# Designing a minibinder against FlgN

Our target was the flagellar protein FlgN from Magnetospirillum gryphiswaldense.

Target sequence: MTETVLNIDDIVWACTNLCELLEFENEALIRHDSRTVRELTDNKTALARIYENAIAPLADDPHLAETLEPEQKEELTALGLRLKALVEENALRLRAEIDATQMLMDAMVNAVKANTTNSVHYGPAGQYGNQGTGEQNSLAFNQTL

Starting binder: MSEEQKKVIEALKEQLKKLAENGGLSDEEAGDILGTAMLMMEQAEQNTKITEKVDKVISLFDEE

A model of the two together, with the target as the first chain:
Amino acid sequence: MTETVLNIDDIVWACTNLCELLEFENEALIRHDSRTVRELTDNKTALARIYENAIAPLADDPHLAETLEPEQKEELTALGLRLKALVEENALRLRAEIDATQMLMDAMVNAVKANTTNSVHYGPAGQYGNQGTGEQNSLAFNQTL
Amino acid sequence: MSEEQKKVIEALKEQLKKLAENGGLSDEEAGDILGTAMLMMEQAEQNTKITEKVDKVISLFDEE
Repeated sequence: MTETVLNIDDIVWACTNLCELLEFENEALIRHDSRTVRELTDNKTALARIYENAIAPLADDPHLAETLEPEQKEELTALGLRLKALVEENALRLRAEIDATQMLMDAMVNAVKANTTNSVHYGPAGQYGNQGTGEQNSLAFNQTL
Repeated sequence: MSEEQKKVIEALKEQLKKLAENGGLSDEEAGDILGTAMLMMEQAEQNTKITEKVDKVISLFDEE
């Protein structure tokens, strides 16, 4: 225990809110909505830091767990397991999104090479695909690949 | 950032460079795609740290 005091209510609050944020983010990732993911980043980072700070006394001094009531242990265990499941899902969905981006960029590279060898090349004209890969504004573009 | 993550980002950078040189993407589009991927990689690394801390805390409550 460095300078933070064990406060179970802070752990419960941070864990619950992080779980809810992760549920929202995971649903956004299913839709390939990278804009929502980017918008959640600051809140996710803040909640993760609050959680880490709130559990630090327990992590640094395991004997503090002996001061907890059985109901408190059950609540923290249930929340911890919920958080872990959501975090693991989030990691898989983030990796899947990045992998999909790589596959799309590779397909685009191959398509450009085929068109370039046929001489006609379009410069940056018109309003095709205007945002990053995570937006669904390029759906027709994705399907032609 | 892990070694695997660095490889993924470097591969993506190379793909984006080719697309920007050949007119398949603007420099701005390429930057947005790379920035989003890097952000998602950082979030995935943060997730690993959270999982480790959760496991440690839960193990303290194992009374079996």

Every structure and outcome here was a computed prediction, with no experiment behind it.

## Along the binder's second helix

We began with K53L, which left the ranking about where it was. The binder's lysine had rested against target E52 and I55. Leucine kept both neighbours and added target Y51, so the positive charge seemed dispensable. The starting design remained our template, the best so far and the basis for the next round.

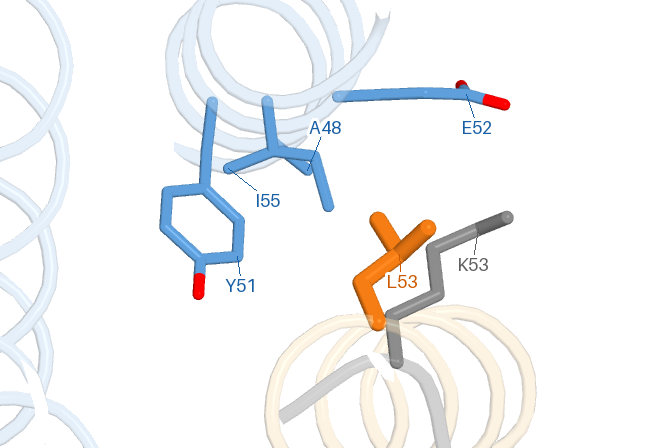
K53L, with the old side chain in gray, the new one in orange, and target A48, Y51, E52 and I55 in blue. Throughout, dashed lines are the polar contacts of just the one model drawn; the description keeps to bonds found in a majority of the models.

Round two combined I33L, L39S and M40F, and ranked lower. Binder position 33 let go of target M105, and the small serine at 39 kept target R38 but no longer reached T41. Phenylalanine at 40 touched the same residues as methionine. Thinner packing may have been the cost, though we could not blame any one substitution.

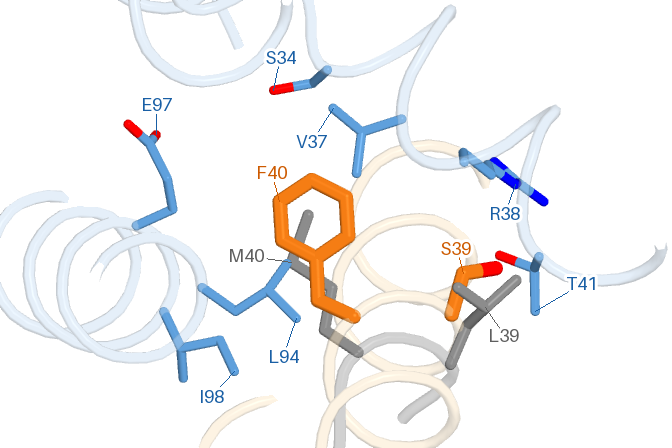
M40F and L39S among target S34, V37, R38, T41, L94, E97 and I98.

Next came Q43R alone, which was expected to hurt. Glutamine had formed a hydrogen bond with target K44. Arginine bonded to target T41 instead and reached L94, but brought its positive charge close to that of K44. Repulsion and the missing bond probably outweighed the extra packing.

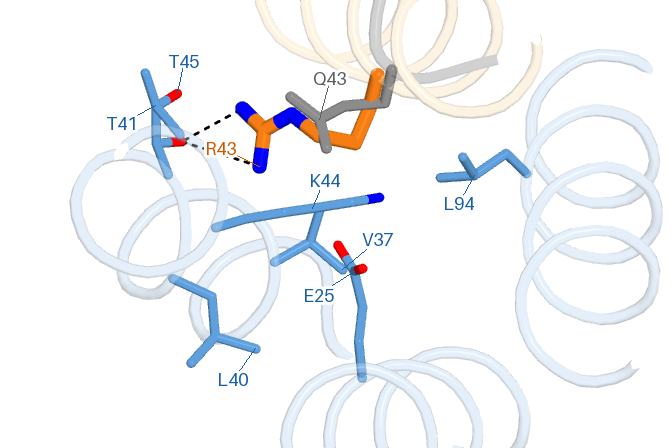
Q43R beside target V37, T41, K44 and L94.

In round four, K18H, Q43F and F61Y together were inferior by the score. The histidine found target V109, and the tyrosine added target T77 to the existing contacts at 61. Phenylalanine at 43 lay against target V37, T41 and K44, but its ring could not replace the hydrogen bond to K44. That made it a plausible suspect, although contacts elsewhere, including binder N22 with target V112, also disappeared.

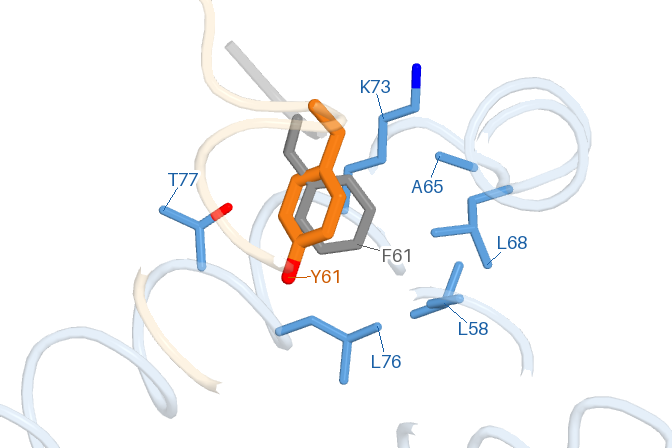
F61Y surrounded by target A65, L68, K73, L76 and T77.

Round five brought M40R, V54I and I58T, and the design ranked far lower. Arginine at 40 stayed against the hydrophobic target residues V37, L94 and I98 while losing the polar S34 and E97, which may have left its charge uncompensated. Threonine at 58 gave up target G80 and L81. Isoleucine at 54 added target K84, so the two polar replacements looked the likelier causes.

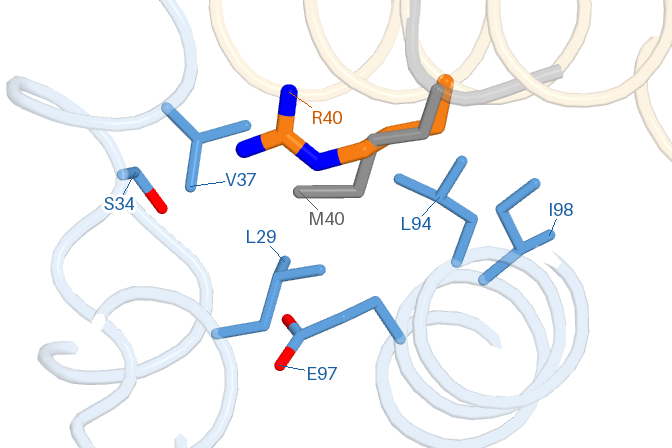
M40R near target S34, V37, L94, E97 and I98.

The combination of L12D, E29Y and M40D was expected to hurt a great deal. Aspartate at 12 lost target T101, and aspartate at 40 retained only target L94 and I98. The tyrosine reached target M108, while binder L19 came away from both M105 and M108. Stripping water from a carboxylate is costly, and placing these short, charged side chains on greasy surfaces probably contributed to the fall.

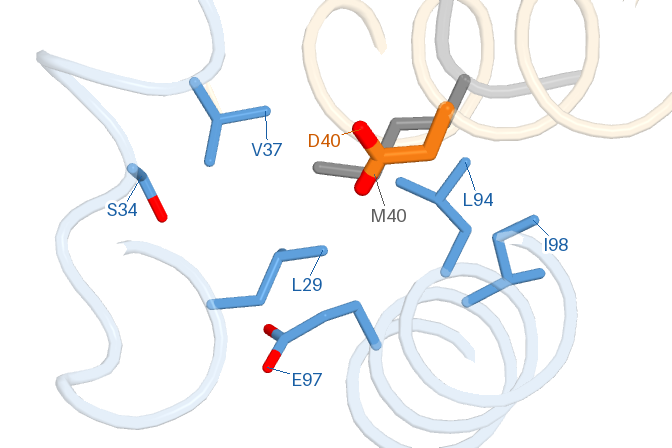
M40D with target S34, V37, L94, E97 and I98.

With K18F, M40R and Q43S, round seven came out about level with the template. How did that square with round five? This time the arginine formed a salt bridge with target E97 and a hydrogen bond with S34, so its charge had partners. Serine preserved hydrogen bonding to target K44, and phenylalanine gave position 18 new contacts with target V109, V112 and K113. Any of these could have offset the loss of methionine.

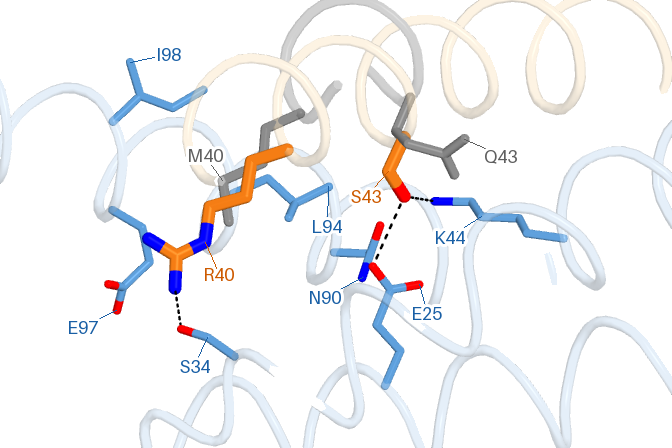
M40R and Q43S alongside target S34, K44, L94, E97 and I98.

## The margins near target E52 and Q102

K49R, in round eight, made no appreciable difference to the score. The lysine had no steady partner, and arginine only grazed target E52. Opposite charges can attract, but these apparently met too loosely to matter.

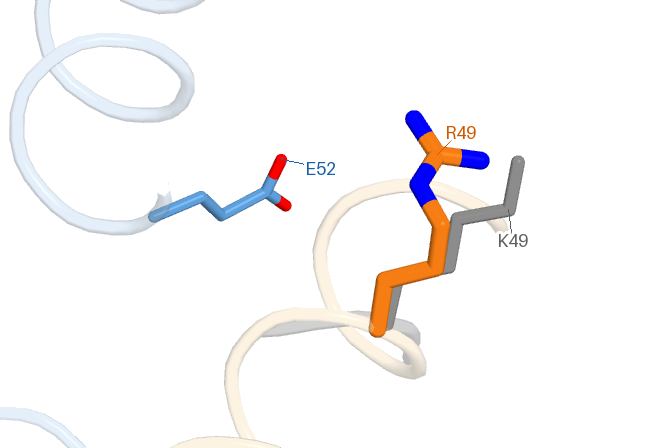
K49R and target E52.

Then came A11E, expected neither to help nor to hurt. Alanine and glutamate alike merely brushed target Q102, which suggested a position exposed enough to accept a charge. We were still working from the starting design.

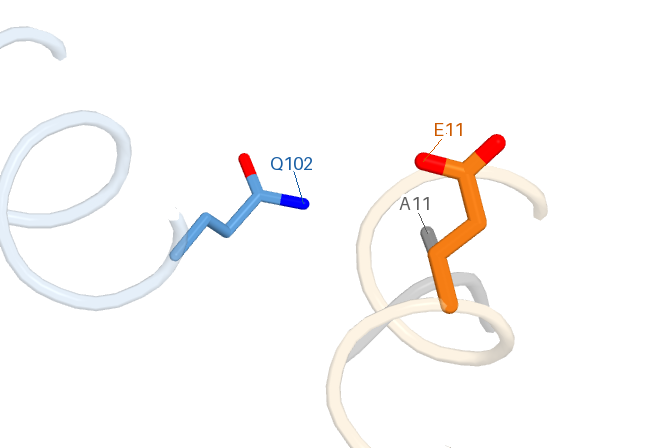
A11E next to target Q102.

## Around target K44

Round ten tried N47D, and it was superior by the score. Asparagine had touched target V87 and hydrogen-bonded to N90. Aspartate, almost the same size, formed a salt bridge with target K44, nestled against V87, N90 and A91, and made a hydrogen bond to the backbone of A91.

Here the substitution stood alone, so it earned the credit. The likely reason was a negative charge beside the target's lysine with no added bulk, the reverse of the pairing in round three. The design carrying D47 became the template.

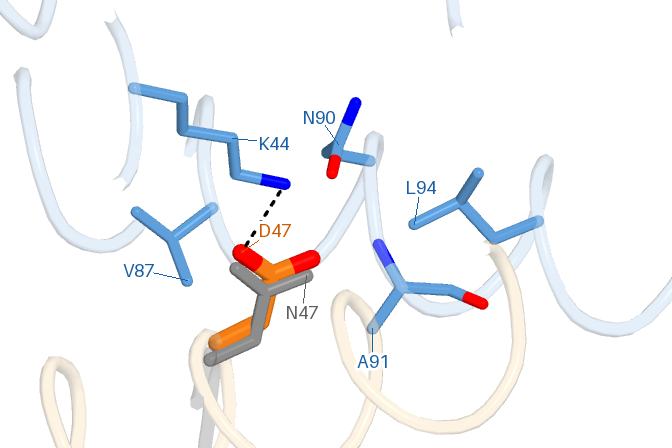
N47D among target K44, V87, N90, A91 and L94.

On that background, G24Q, L39Y and Q43Y ranked lower. The loop glutamine reached target V112, while tyrosine at 39 lost target T41. Tyrosine at 43 settled against target V37, T41 and L94 and bonded to the backbone of T41, but abandoned K44. As with arginine and phenylalanine, a bulky residue at 43 had cost the bond to K44. Binder I33 also lost target M105, so the cause may have been shared.

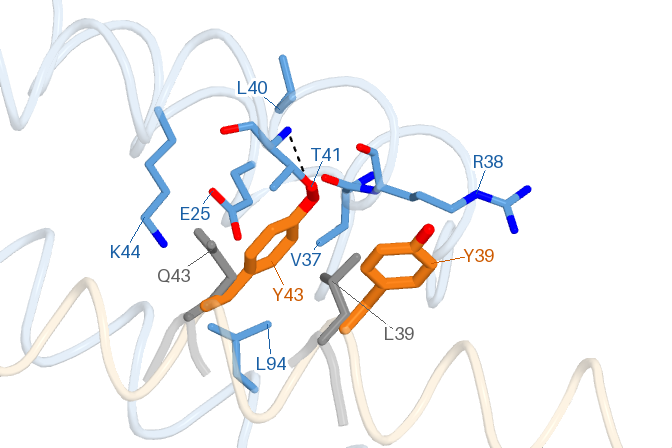
Q43Y and L39Y near target V37, R38, T41, K44 and L94.

## Toward the ends of the second helix

V57Y, in round twelve, scored much like the template. Valine had touched only target I55. Tyrosine extended to target L58 and L76, with hydrogen bonds to Y51 and the backbone of L76. Meanwhile binder K53, V54 and L60 each lost some packing, so the ring may simply have traded its neighbours' contacts for its own.

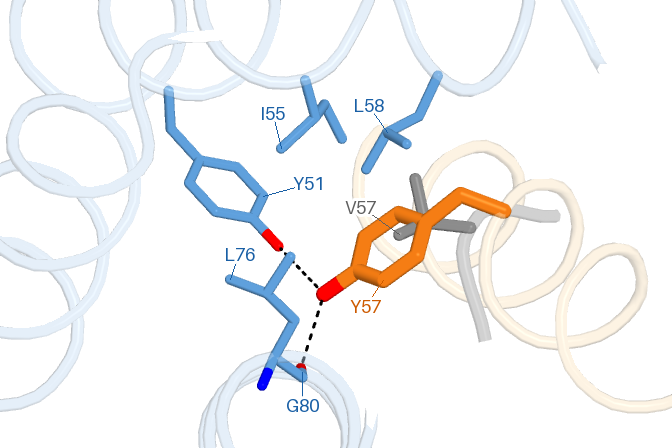
V57Y amid target Y51, I55, L58, L76 and G80.

We then saw T36L, and the ranking hardly moved. Leucine gave up threonine's hydrogen bond to target R38 but still leaned on that residue, and it picked up target S34 as binder M40 released it. The backbone of binder D32 now bonded to R38, perhaps making up the difference.

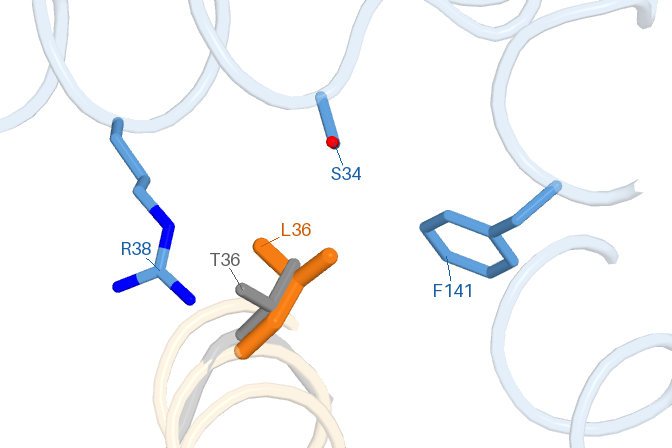
T36L beside target S34 and R38.

Round fourteen joined K53L, D55K and L60M, for another near tie. Leucine at 53 kept the same partners, and methionine at 60 exchanged target L58 for A59 while holding P62. Reversing the charge at 55 removed a salt bridge to target K84, though the side chains still touched. Either that bridge mattered little or new contacts, such as binder T51 with target E88, compensated. The template still carried only N47D.

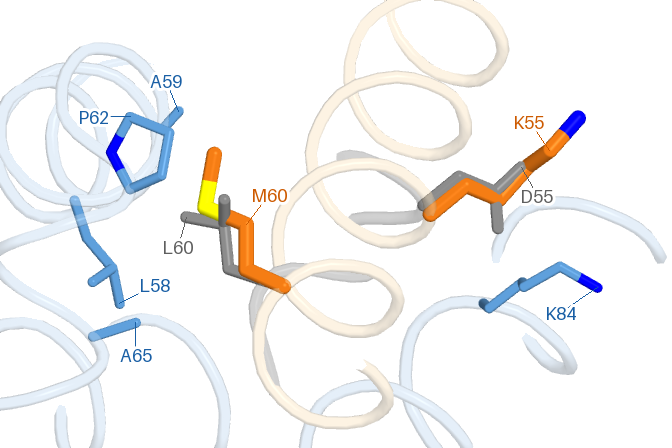
L60M and D55K with target L58, A59, P62 and K84.

## The first helix and the surface around target M105

The single substitution L19F was expected to hurt. Phenylalanine met target M105, M108 and V109, just as leucine had, so its own contacts did not explain the result. Our clue lay nearby, where binder I33 lost target M105. The larger, stiffer ring may have disturbed how the two binder helices shared this patch.

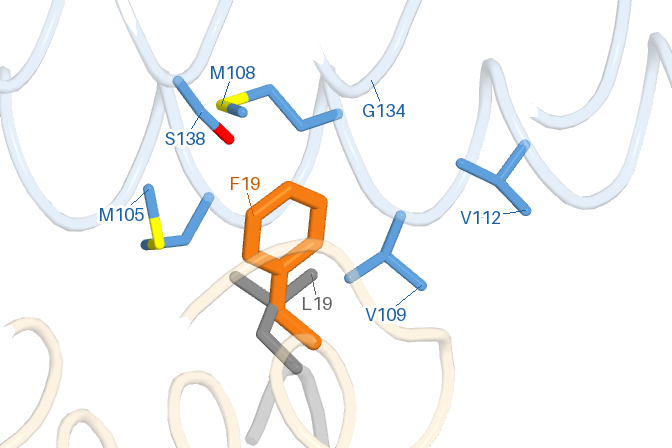
L19F facing target M105, M108, V109 and V112.

A11L, Q15M and I50L, taken together, ranked alongside the template. Position 11 still only skimmed target Q102. Methionine at 15 gained packing against Q102 but surrendered the hydrogen bond that the template's glutamine made to target D106. Leucine at 50 moved from target A48, L83 and V87 to Y51. These exchanges may have cancelled out, and none was kept.

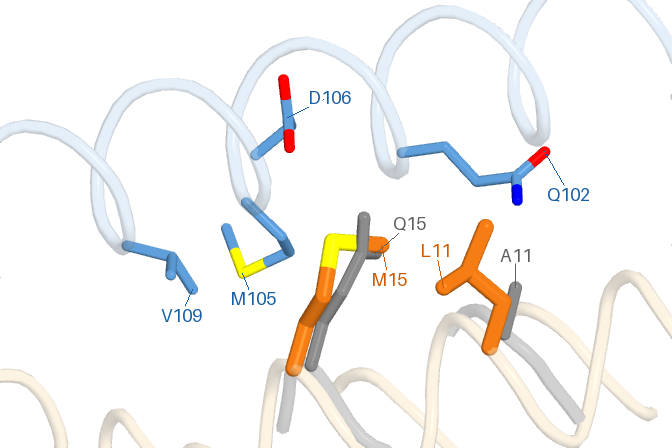
Q15M and A11L opposite target Q102, M105, D106 and V109.

Round seventeen introduced E4R, Q15D and V54I, and ranked higher, so all three entered the template. Glutamate at 4 had lacked a steady partner, whereas arginine formed a salt bridge with target D99. Nearby, binder Q5 met target R95, and binder V8 met target I98 and Q102. Aspartate at 15 hydrogen-bonded to target Q102 and the backbone of D106, despite sitting near that residue's negative charge. Isoleucine at 54 added target K84 to Y51, G80 and L83.

Some packing was lost at binder M41 and I50. Closer engagement of the first helix was a reasonable explanation for the net gain, but no substitution was tested alone, and V54I had also appeared in the much lower-ranked design of round five.

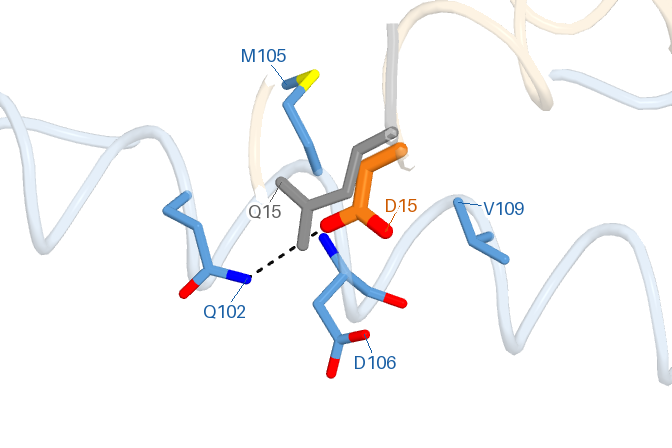
Q15D alongside target Q102, M105, D106 and V109.

## The interface as a whole

The best design overall carried E4R, Q15D, N47D and V54I. It ranked above the start, and its interface was predicted with confidence.

Final binder: MSERQKKVIEALKEDLKKLAENGGLSDEEAGDILGTAMLMMEQAEQDTKITEKIDKVISLFDEE

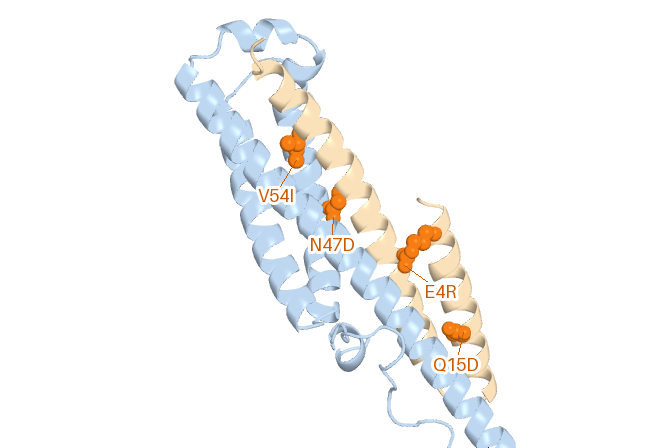
The final complex, with the target in pale blue, the binder in pale orange, and E4R, Q15D, N47D and V54I as orange spheres.

So what did FlgN want from a binder? Most clearly, the predictions favored suitable partners for target K44: aspartate at binder position 47, and a neutral hydrogen-bonding residue such as glutamine at 43. Serine at 43 was tolerated in one combination, whereas every design with arginine or an aromatic ring there ranked lower.

They also favored keeping hydrophobic packing, with binder M40 against target V37, L94 and I98, binder L12, L19 and I33 around target M105, and binder I58 against target G80 and L81. Much of that evidence came from combined substitutions. Arginine at 4, facing target D99, was favored as part of a set with aspartate at 15 and isoleucine at 54. Binder positions 11, 36, 49, 53 and 57 accepted the changes tried without benefit.

Finally, the predictions argued against enlarging binder L19 to phenylalanine, bringing a positive charge up to target K44, or placing a charge on the hydrophobic patches with no partner to balance it.